Substitutions in a nanobody against a bacterial TetR family transcriptional regulator

The surface that the binder covered on this TetR family transcriptional regulator began at a lysine-bearing loop near the N-terminus and ran along the adjoining helix, whose polar first turns gave way to alanine, valine and leucine. It continued past a tyrosine and a phenylalanine onto a helical face rich in alanine. All structures and binding effects described here were computed, and none was measured.

Target sequence: MTGRAARRPALKPRKNPEQSRSAETVRMILEGAARVLEEQGLAGYTTNAVAERAGVSVGSVYQYFPGKEALTAALVARETGLLIAAVQEAAEAATPELGLRRIVQAAVAHQMSRPRLALLLDREENRLQLDDNLDAVTRAISSAFLALLGHLEPRPPVEAETAAGDLFALVRGIVDAAGERGERASDALEPRVLRAVFGYLGLPAAMP

Starting nanobody (VHH, 112 residues): EVQLVESGGGLVQAGGSLRLSCVASGITIEFQEMAWYRQPPGNERDWVATILFNAIDYADSVKGRFTVSRDNAKNTLYLQMNSLEPEDTATYYCWDELLNIWGQGTLVTVSS

Co-folded model of the target and the binder:
């Protein structure tokens, strides 16, 4: 099977300072919150600590986030968006096999780039019952798998929609379990996920 | 798949009002930096407004006349346009900053 031509990312609109002044403040607050979680855990995670870390007033935090739970939900959503963007890019690979590898790489990298943040936000996502974020990730990753499976040769013996859902479950299950174990190395985790994905599909072991 | 679909455009007399909608699927827009842009005929896309949570920024040309709002239950972004002028004639687009995704646009024509 010949691969598809790789698609280039579209350029974002050029922004000037006027366009994003309030949004930049919100981004500073979110990054401050992420840093507080990573450095101090849930015990140190207060709106005062976030304001200090972000370099803004506590009043500025409350202007945008009425409470810590709203701030945490926004953080979860930010991380969800980053993963979806990475998966969309990966799904545009020149061949389906390369796309499958890149989706796995994106999911592993997302978990392993900030593993303490990922672990804490996974727990908070569950505690706060943020089902919309889970649904968005599920749809994005499953759709990416489904698109790639449509070009795979030989076709897997499993219906494509079922296979896409199963592959999402395999990837999430292995990556989440690794996070709960405290694993921090992408190069140790990625081969295990690839083995599961390619094995499920009946394909040869992933090429280096 | 993430999609943005604008609607609500049409022909309106100067001084009139119109409300545009941008319905999103595949993402939860409550937490996304979203923007409205407009492209006047034969011109480049111009920034109109940006929203991230409760942070909203407007272009000077629309301040006081246009209002951005969001209905989280419907996953929909709105642009309420009041006191419309012929210079507001354009195709209006919503945009998700992180994913760099655009809707297909909705045409607004303001007649004098």
């Amino acid at each position: 099977m010949t691969g598809r031509a790789a698609r280039r990312p579209a350029l974002k609109p050029r922004k000037n300072p006027e366009q994003s002044r309030s949004a930049e403040t919100v981004r500073m607050i979110l990054e401050g919150a992420a840093r507080v979680l990573e450095e101090q855990g849930l015990a140190g995670y207060t709106t005062n600590a976030v304001a200090e870390r972000a370099g803004v007033s506590v009043g500025s935090v409350y202007q945008y986030f009425p409470g810590k739970e709203a701030l945490t939900a926004a953080l979860v959503a930010r991380e969800t968006g980053l993963l979806i963007a990475a998966v969309q890019e990966a799904a545009e690979a020149a061949t389906p096999e390369l796309g499958l590898r890149r989706i796995v790489q994106a999911a592993v990298a997302h978990q392993m780039s900030r593993p303490r943040l990922a672990l804490l936000l996974d727990r908070e996502e569950n505690r706060l019952q943020l089902d919309d974020n889970l649904d968005a990730v599920t749809r994005a990753i499953s759709s990416a798998f489904l698109a790639l499976l449509g070009h795979l040769e030989p076709r897997p013996p499993v219906e494509a929609e079922t296979a896409a859902g199963d592959l999402f479950a395999l990837v999430r299950g292995i990556v989440d379990a690794a996070g709960e174990r405290g694993e921090r190395a992408s190069d140790a985790l990625e081969p295990r996920v690839l083995r599961a994905v390619f094995g499920y599909l009946g394909l040869p072991a992933a090429m280096p | 798949e993430v999609q943005l679909v604008e609607s609500g455009g049409g022909l309106v007399q100067a001084g009139g009002s119109l409300r545009l909608s941008c319905v999103a699927s595949g993402i939860t827009i409550e937490f996304q930096e979203m923007a409205w842009y407009r492209q006047p005929p034969g011109n480049e896309r111009d920034w109109v407004a940006t929203i991230l949570f409760n942070a909203i920024d407007y272009a000077d040309s629309v301040k006081g006349r246009f209002t951005v709002s969001r209905d989280n239950a419907k996953n929909t972004l709105y642009l309420q346009m009041n006191s419309l002028e012929p210079e507001d004639t354009a195709t209006y687009y919503c945009w998700d900053e992180l994913l760099n995704i655009w809707g297909q646009g909705t045409l607004v024509t303001v007649s004098s």

Residues were numbered sequentially along each chain, without an antibody numbering scheme. In the starting model, binder Glu33 and Glu97 paired with positive charges on the target, while binder Tyr37, Trp95 and Trp102 gathered around target Pro13. CDR2 lay along the target helix carrying Ser22, Ala23 and Val26. Each step was made on the best design so far, called the incumbent.

Step 1 combined Phe31Thr in CDR1 with Leu52Gly and Asp57Asn in CDR2. Phe31 had rested on target Ala77, Leu52 had covered target Ala23 and Val26, and Asp57 had hydrogen-bonded to target Ser22. With these substitutions, the nanobody was likely a far poorer binder than the incumbent. It could not be placed reliably on the target, so no new contacts could be read. Removing large hydrophobic side chains was a plausible cause, but the individual effects could not be separated.

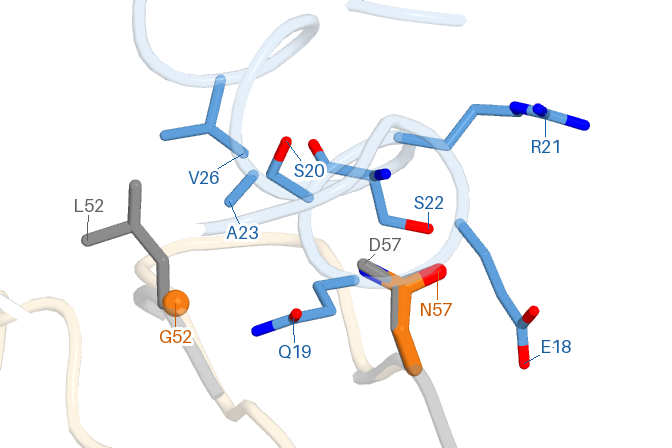
Asp57Asn and Leu52Gly are laid onto the earlier design's pose, with old side chains in gray, new ones in orange, and target Glu18 to Ala23 and Val26 in blue. Dashes in these pictures mark polar contacts in a single prediction; the description keeps to bonds found in a majority of the models.

Step 2 introduced Leu52Ile, Ile56Thr and Leu99Ala. Leu52 had lain against target Ala23 and Val26, Ile56 had grazed target Ser22, and Leu99 in CDR3 had met target Ala85. The set was expected to weaken binding and was discarded. Ile52 kept the same partners and Thr56 stayed peripheral, but Ala99 had no lasting contact. The shortened side chain at 99 may have been responsible, as may a poorer fit of the beta-branched isoleucine.

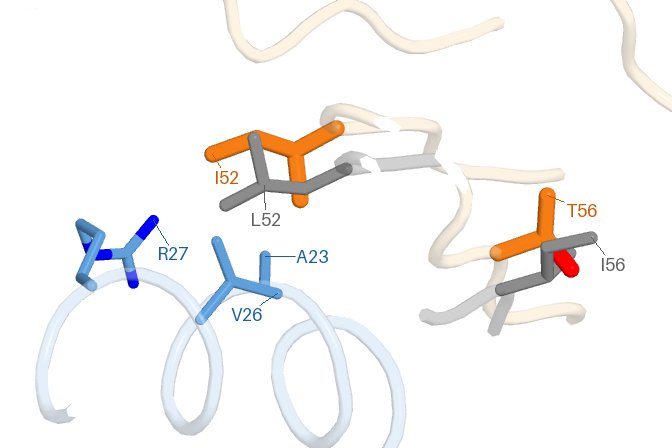
Leu52Ile and Ile56Thr are shown with target Ala23, Val26 and Arg27.

Step 3 made Leu52Phe alone, replacing the leucine over target Ala23 and Val26. Against the target, this form was predicted to perform better than the incumbent, and it took over that role. The ring kept the old contacts and reached target Arg27 and Leu30. Nearby, binder Asn54 gained a hydrogen bond to the backbone of target Gln63, while binder Thr50 lost its bond to the backbone of target Gln19. Wider coverage of the helix, or the accompanying adjustment of CDR2, probably helped in this background.

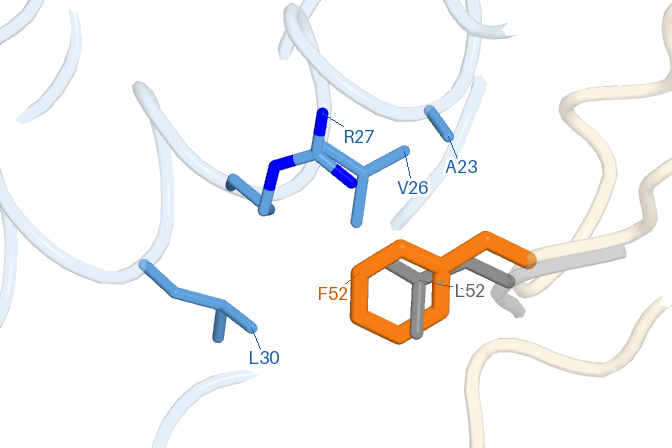
Leu52Phe is shown with target Ala23, Val26, Arg27 and Leu30.

Step 4 brought Gly26Val, Asp57Gln and Leu99Arg. Gly26 in CDR1 had just reached target Ala136, Asp57 had bonded to the side chain and backbone of target Ser22, and Leu99 had covered target Gly81 and Ala85. The variant was dropped, as it was predicted to bind worse. The binder shifted, with Val26 engaging target Gln88 and Arg99 forming a salt bridge to target Glu92. Gln57 lost the backbone bond, and binder Phe31 slid off target Ala73 and Ala74 toward Gly81. The new polar contacts apparently did not repay what was displaced.

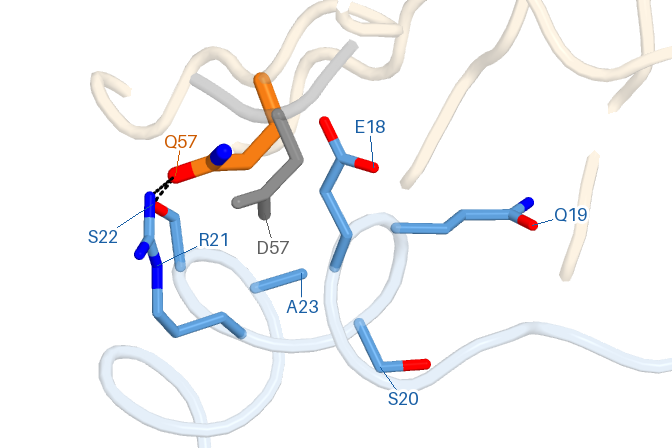
Asp57Gln is shown beside target Glu18 through Ala23.

Step 5 was Phe31Tyr, adding a hydroxyl to the ring that lay across target Ala73, Ala74 and Ala77. The substitution left predicted affinity about the same and was not carried forward. Tyr31 held Ala73 and Ala77, though not Ala74. The ring presumably did the work in either case, since alanine side chains offer a hydroxyl no partner.

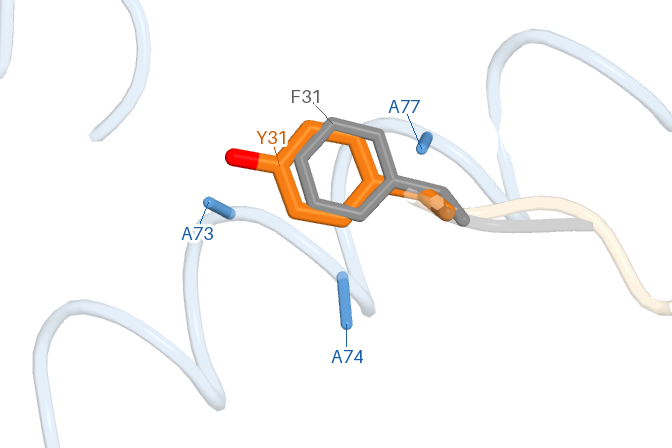
Phe31Tyr is shown with target Ala73, Ala74 and Ala77.

Step 6 joined Phe52Ile, Asn54Asp and Glu97Asp. Phe52 had spanned the target helix from Ala23 to Leu30, Asn54 had engaged target Gln63 and Tyr64, and Glu97 in CDR3 had paired with target Lys12 and Lys15. The result was likely a much poorer binder than the incumbent. Ile52 reached only Ala23 and Val26, and Asp54 lost steady contact, perhaps because a carboxylate cannot donate a hydrogen bond to a backbone carbonyl. Asp97 kept its salt bridges and added target Arg27, so suspicion fell mainly on the CDR2 changes.

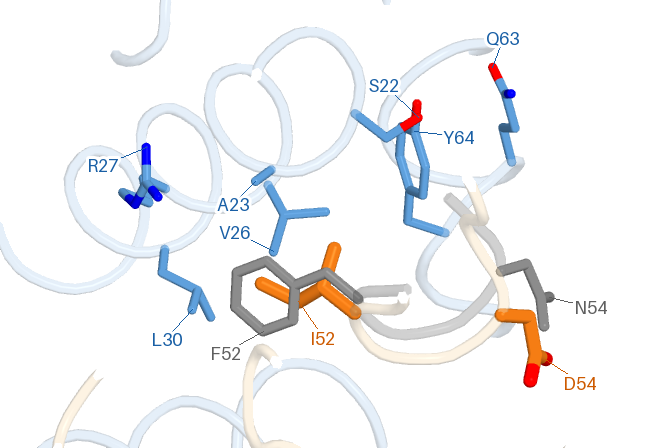
Phe52Ile and Asn54Asp are shown with target Ala23, Val26, Arg27, Leu30, Gln63 and Tyr64.

Step 7 paired Phe52Ser with Asn54Ile, replacing the ring on the target helix and the amide bonded to the backbone of target Gln63. The pair was expected to weaken binding greatly and was set aside. No dependable bound arrangement emerged. On chemical grounds, serine offered little hydrophobic surface and the isoleucine side chain could not hydrogen-bond, so either might have loosened CDR2.

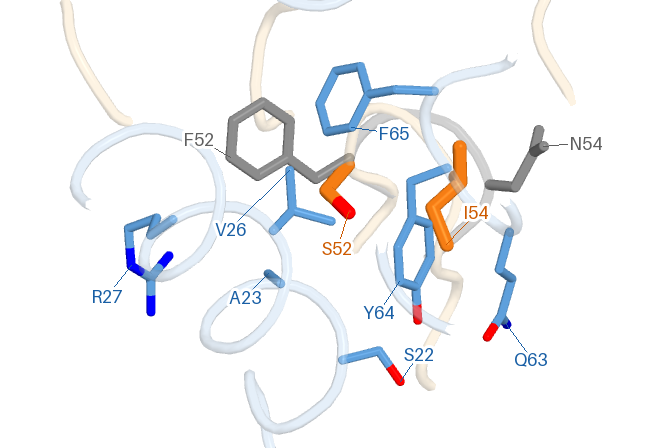
Asn54Ile and Phe52Ser are laid onto the earlier design's pose near target Ala23, Val26, Gln63, Tyr64 and Phe65.

Step 8 combined Phe31Tyr with Phe53Val. Phe31 had covered the target's alanine patch, and Phe53 in CDR2 had touched target Val26, Phe65 and Ala74. This form performed better than the incumbent in the predictions and replaced it. Tyr31 covered target Ala73, Ala74 and Ala77, while Val53 kept only Phe65. Binder Asp57 gained a bond to the backbone of target Ala23, although binder Tyr37 and Asn54 lost hydrogen bonds. Since Phe31Tyr alone had been neutral, the gain probably came from Phe53Val, by itself or together with the tyrosine. Less bulk may have let CDR2 settle more comfortably.

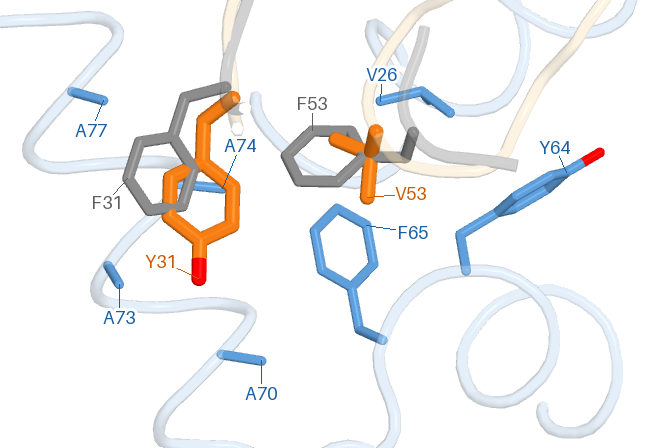
Phe31Tyr and Phe53Val are shown with target Val26, Phe65, Ala73, Ala74 and Ala77.

Step 9 tested Asp57Leu. The aspartate had hydrogen-bonded to the backbone of target Arg21, Ser22 and Ala23 and to the Ser22 hydroxyl. The variant was a drop, computed to bind the target worse. Leu57 leaned on target Gln19 and Ser22 without any of those bonds. Backbone NH groups are exposed near the start of a helix, and the carboxylate had likely capped them in a way that leucine could not.

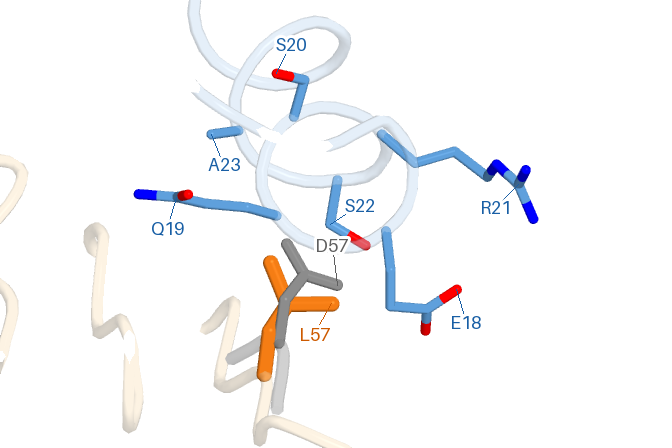
Asp57Leu is shown beside target Glu18 through Ala23.

Step 10 made Thr28Ser, Ile56Leu and Leu98Ile. Thr28 in CDR1 and Ile56 had only brushed target Asp132 and Ser22, respectively, while Leu98 in CDR3 had sat against target Arg78, Gly81 and Leu82. The substitutions boosted predicted affinity, and all were carried forward. Ile98 kept the same partners, Leu56 remained marginal, Ser28 had no stable contact, and binder Asp57 now pressed against target Arg21. These small differences did not explain the gain.

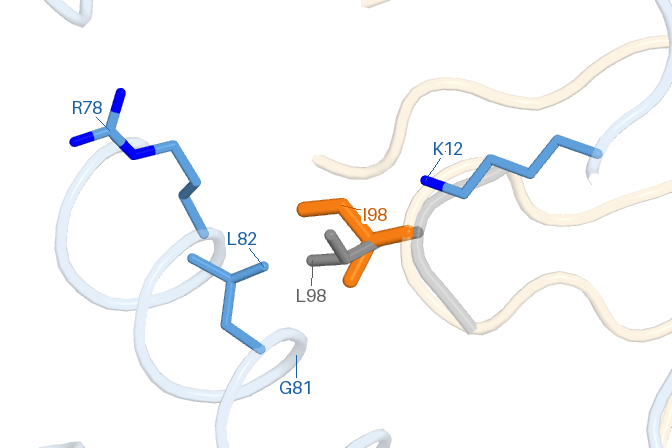
Leu98Ile is shown with target Lys12, Arg78, Gly81 and Leu82.

Step 11 changed CDR2 with Thr50Asn, Phe52Tyr and Asp57Ile. Thr50 had skimmed target Ala23, Phe52 had extended to target Arg27 and Leu30, and Asp57 had bonded to target Ser22 and Ala23. This nanobody was likely a far poorer binder than the incumbent. Asn50 bonded to target Gln19, Tyr52 left Arg27 and Leu30 for target Ser22 and Tyr64 and bonded to the Ala23 backbone, and Ile57 made no hydrogen bonds. Binder Glu33 and Glu97 also lost salt bridges to target Lys15 and Lys12, respectively, suggesting that the disturbance had spread beyond CDR2.

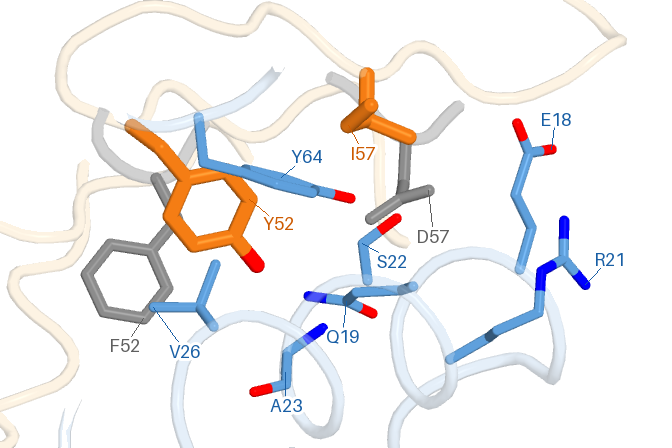
Phe52Tyr and Asp57Ile are shown with target Glu18, Ser22, Ala23, Val26 and Tyr64.

Step 12 introduced Glu33Tyr and Leu56Gln. Glu33 in CDR1 had formed salt bridges with target Lys15 and Arg27, while Leu56 had hardly met target Ser22. The pair was expected to weaken binding sharply and was rejected. Tyr33 lay against target Ala23 and Arg27, and binder Phe52 lost its hold on target Arg27 and Leu30. Because Gln56 stayed peripheral, the likelier cause was lost charge pairing and crowding at position 33.

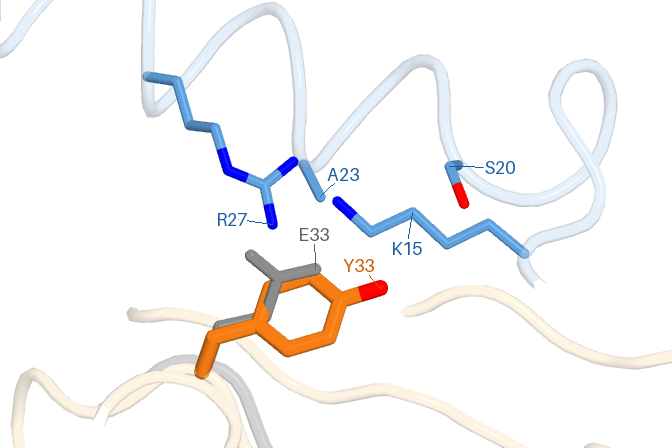
Glu33Tyr is shown with target Lys15, Ser20, Ala23 and Arg27.

Step 13 combined Gly26Ala, Glu33Gln and Leu99Pro. Gly26 had skirted target Ala136 and Arg139, Glu33 had paired with target Lys15 and Arg27, and Leu99 had covered target Gly81, Ile84 and Ala85. This form was modelled as performing far worse than the incumbent. The Ala26 backbone bonded to Arg139, but Gln33 traded the salt bridges for a hydrogen bond to Arg27, and Pro99 scarcely reached the helix. Binder Asp57 also lost part of its grip on target Ser22. Lost charge and lost hydrophobic contact could both have contributed.

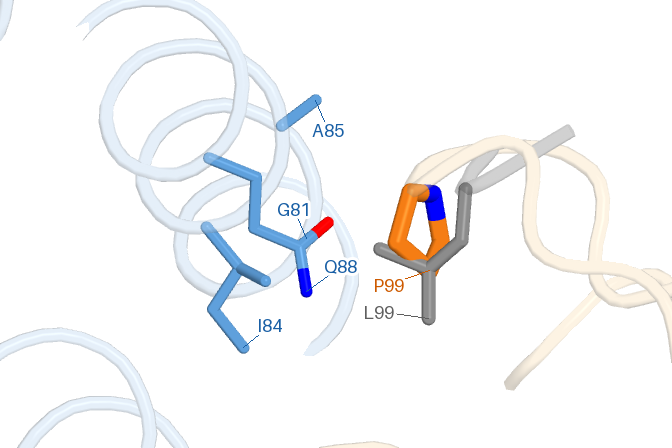
Leu99Pro is shown with target Gly81, Ile84, Ala85 and Gln88.

Step 14 made Phe52Ala and Ala59Val. Phe52 had covered target Ala23, Val26, Arg27 and Leu30, and Ala59 had lain at the fringe of target Glu18. The variant was dropped, with worse predicted binding. Ala52 retained only Ala23 and Val26, while Val59 remained at the fringe, so the loss of hydrophobic bulk at 52 seemed the more probable cause.

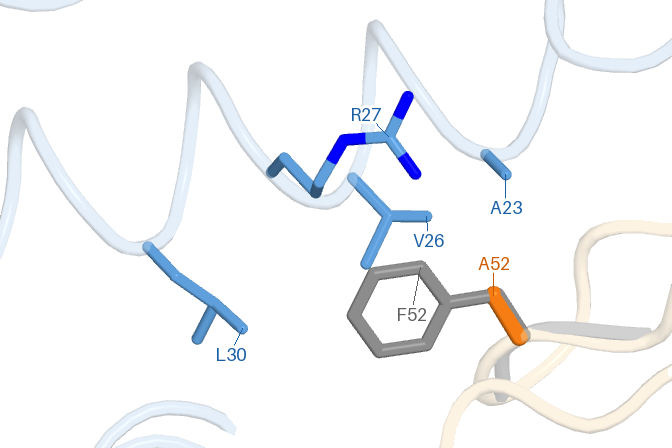
Phe52Ala is shown with target Ala23, Val26, Arg27 and Leu30.

Step 15 was Gly26Arg, at a position in light contact with target Ala136 and Arg139. The substitution spared computed affinity without improving it, and the incumbent stayed. Arg26 only glanced off the same residues and target Ser143. This rim position apparently had room for a large side chain but offered it no firm partner.

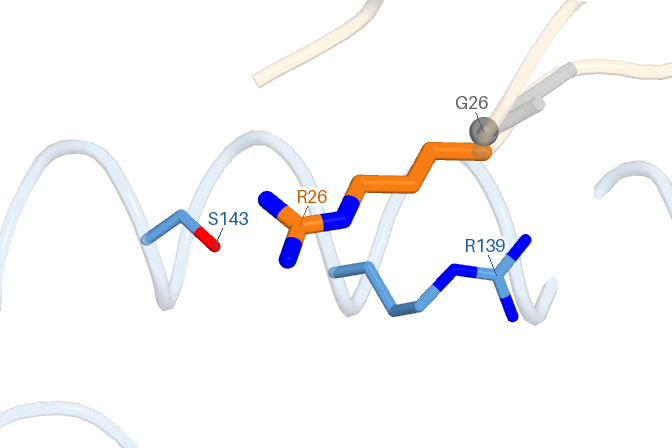
Gly26Arg is shown with target Arg139 and Ser143.

Step 16 tried Phe52Leu, restoring the starting residue where the ring had stretched from target Ala23 to Leu30. The resulting binder was likely on par with the incumbent, which was retained. Leu52 touched only target Ala23 and Val26. The contacts did not explain why phenylalanine had helped in step 3 yet was dispensable here. Its advantage may have depended on other binder residues, such as the neighbor at 53, that had since changed.

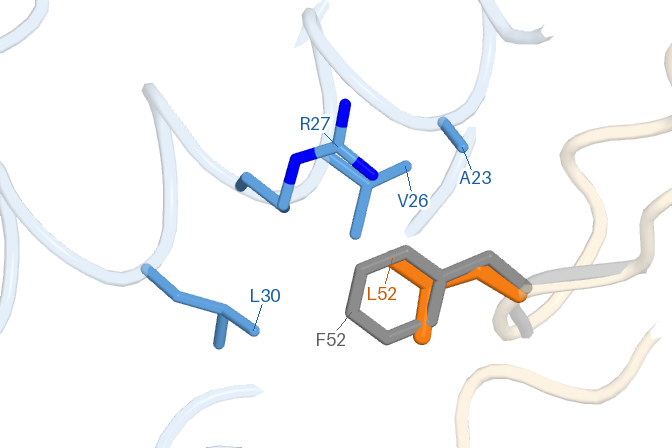
Phe52Leu is shown with target Ala23, Val26, Arg27 and Leu30.

Step 17 brought Ile27Leu, Tyr31Met and Leu56Thr. Ile27 in CDR1 had grazed target Gly81 and Ile84, Tyr31 had covered the target's alanine patch, and Leu56 had brushed target Ser22. The set was expected to leave binding as it was and was not adopted. Met31 kept target Ala74 and Ala77, while Leu27 and Thr56 stayed marginal. A flexible hydrophobic side chain thus seemed able to stand in for the ring.

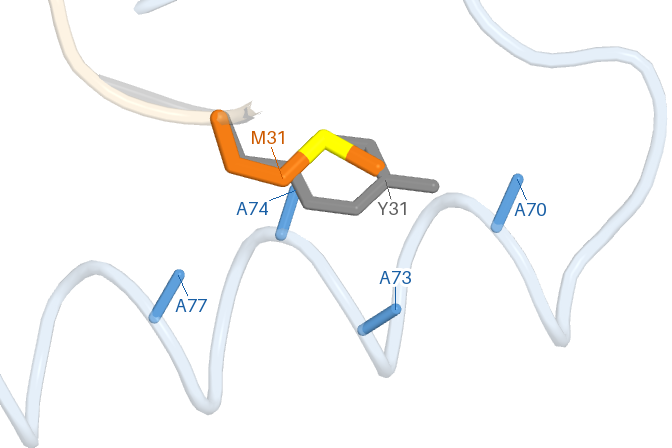
Tyr31Met is shown with target Ala70, Ala73, Ala74 and Ala77.

The best design overall was the incumbent from step 10, carrying Thr28Ser, Phe31Tyr, Leu52Phe, Phe53Val, Ile56Leu and Leu98Ile. It was predicted to bind far better than the start, with a confidently modelled interface.

Final sequence: EVQLVESGGGLVQAGGSLRLSCVASGISIEYQEMAWYRQPPGNERDWVATIFVNALDYADSVKGRFTVSRDNAKNTLYLQMNSLEPEDTATYYCWDEILNIWGQGTLVTVSS

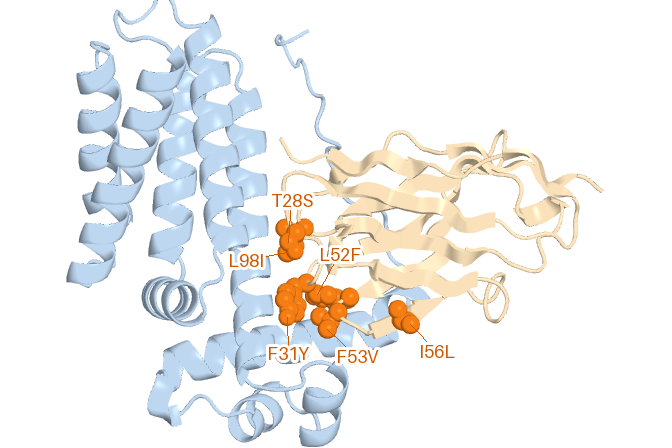
The whole final complex is shown with the target in pale blue, the binder in pale orange, and the side chains that differ from the start as orange spheres.

Taken together, the predictions favored a binder with acidic anchors beside hydrophobic contacts. Binder Asp57 suited the target backbone around Ser22, and every variant replacing it fared worse, although only leucine was tested alone. Binder Glu33 and Glu97 matched target Lys12, Lys15 and Arg27, with the caveat that both were only ever changed alongside other residues. The binder aromatics around target Pro13 remained in the final interface but were never varied.

At binder position 52, the predictions favored phenylalanine over target Ala23 and Val26, with leucine about as good in the later background. Variants carrying glycine, alanine, serine, isoleucine or tyrosine there all fell behind, though each had other changes. Valine was preferred to phenylalanine at 53 in the presence of Tyr31, and position 31 accepted phenylalanine, tyrosine or methionine against the target's alanines. The favored design also kept Asn54 beside target Gln63 and Tyr64, and Ile98 and Leu99 on the helix around target Gly81. Binder positions 26 and 56 looked tolerant. What the predictions discouraged was neutralizing the acidic anchors or stripping hydrophobic bulk from 52 and 99, even in exchange for new polar contacts at the rim.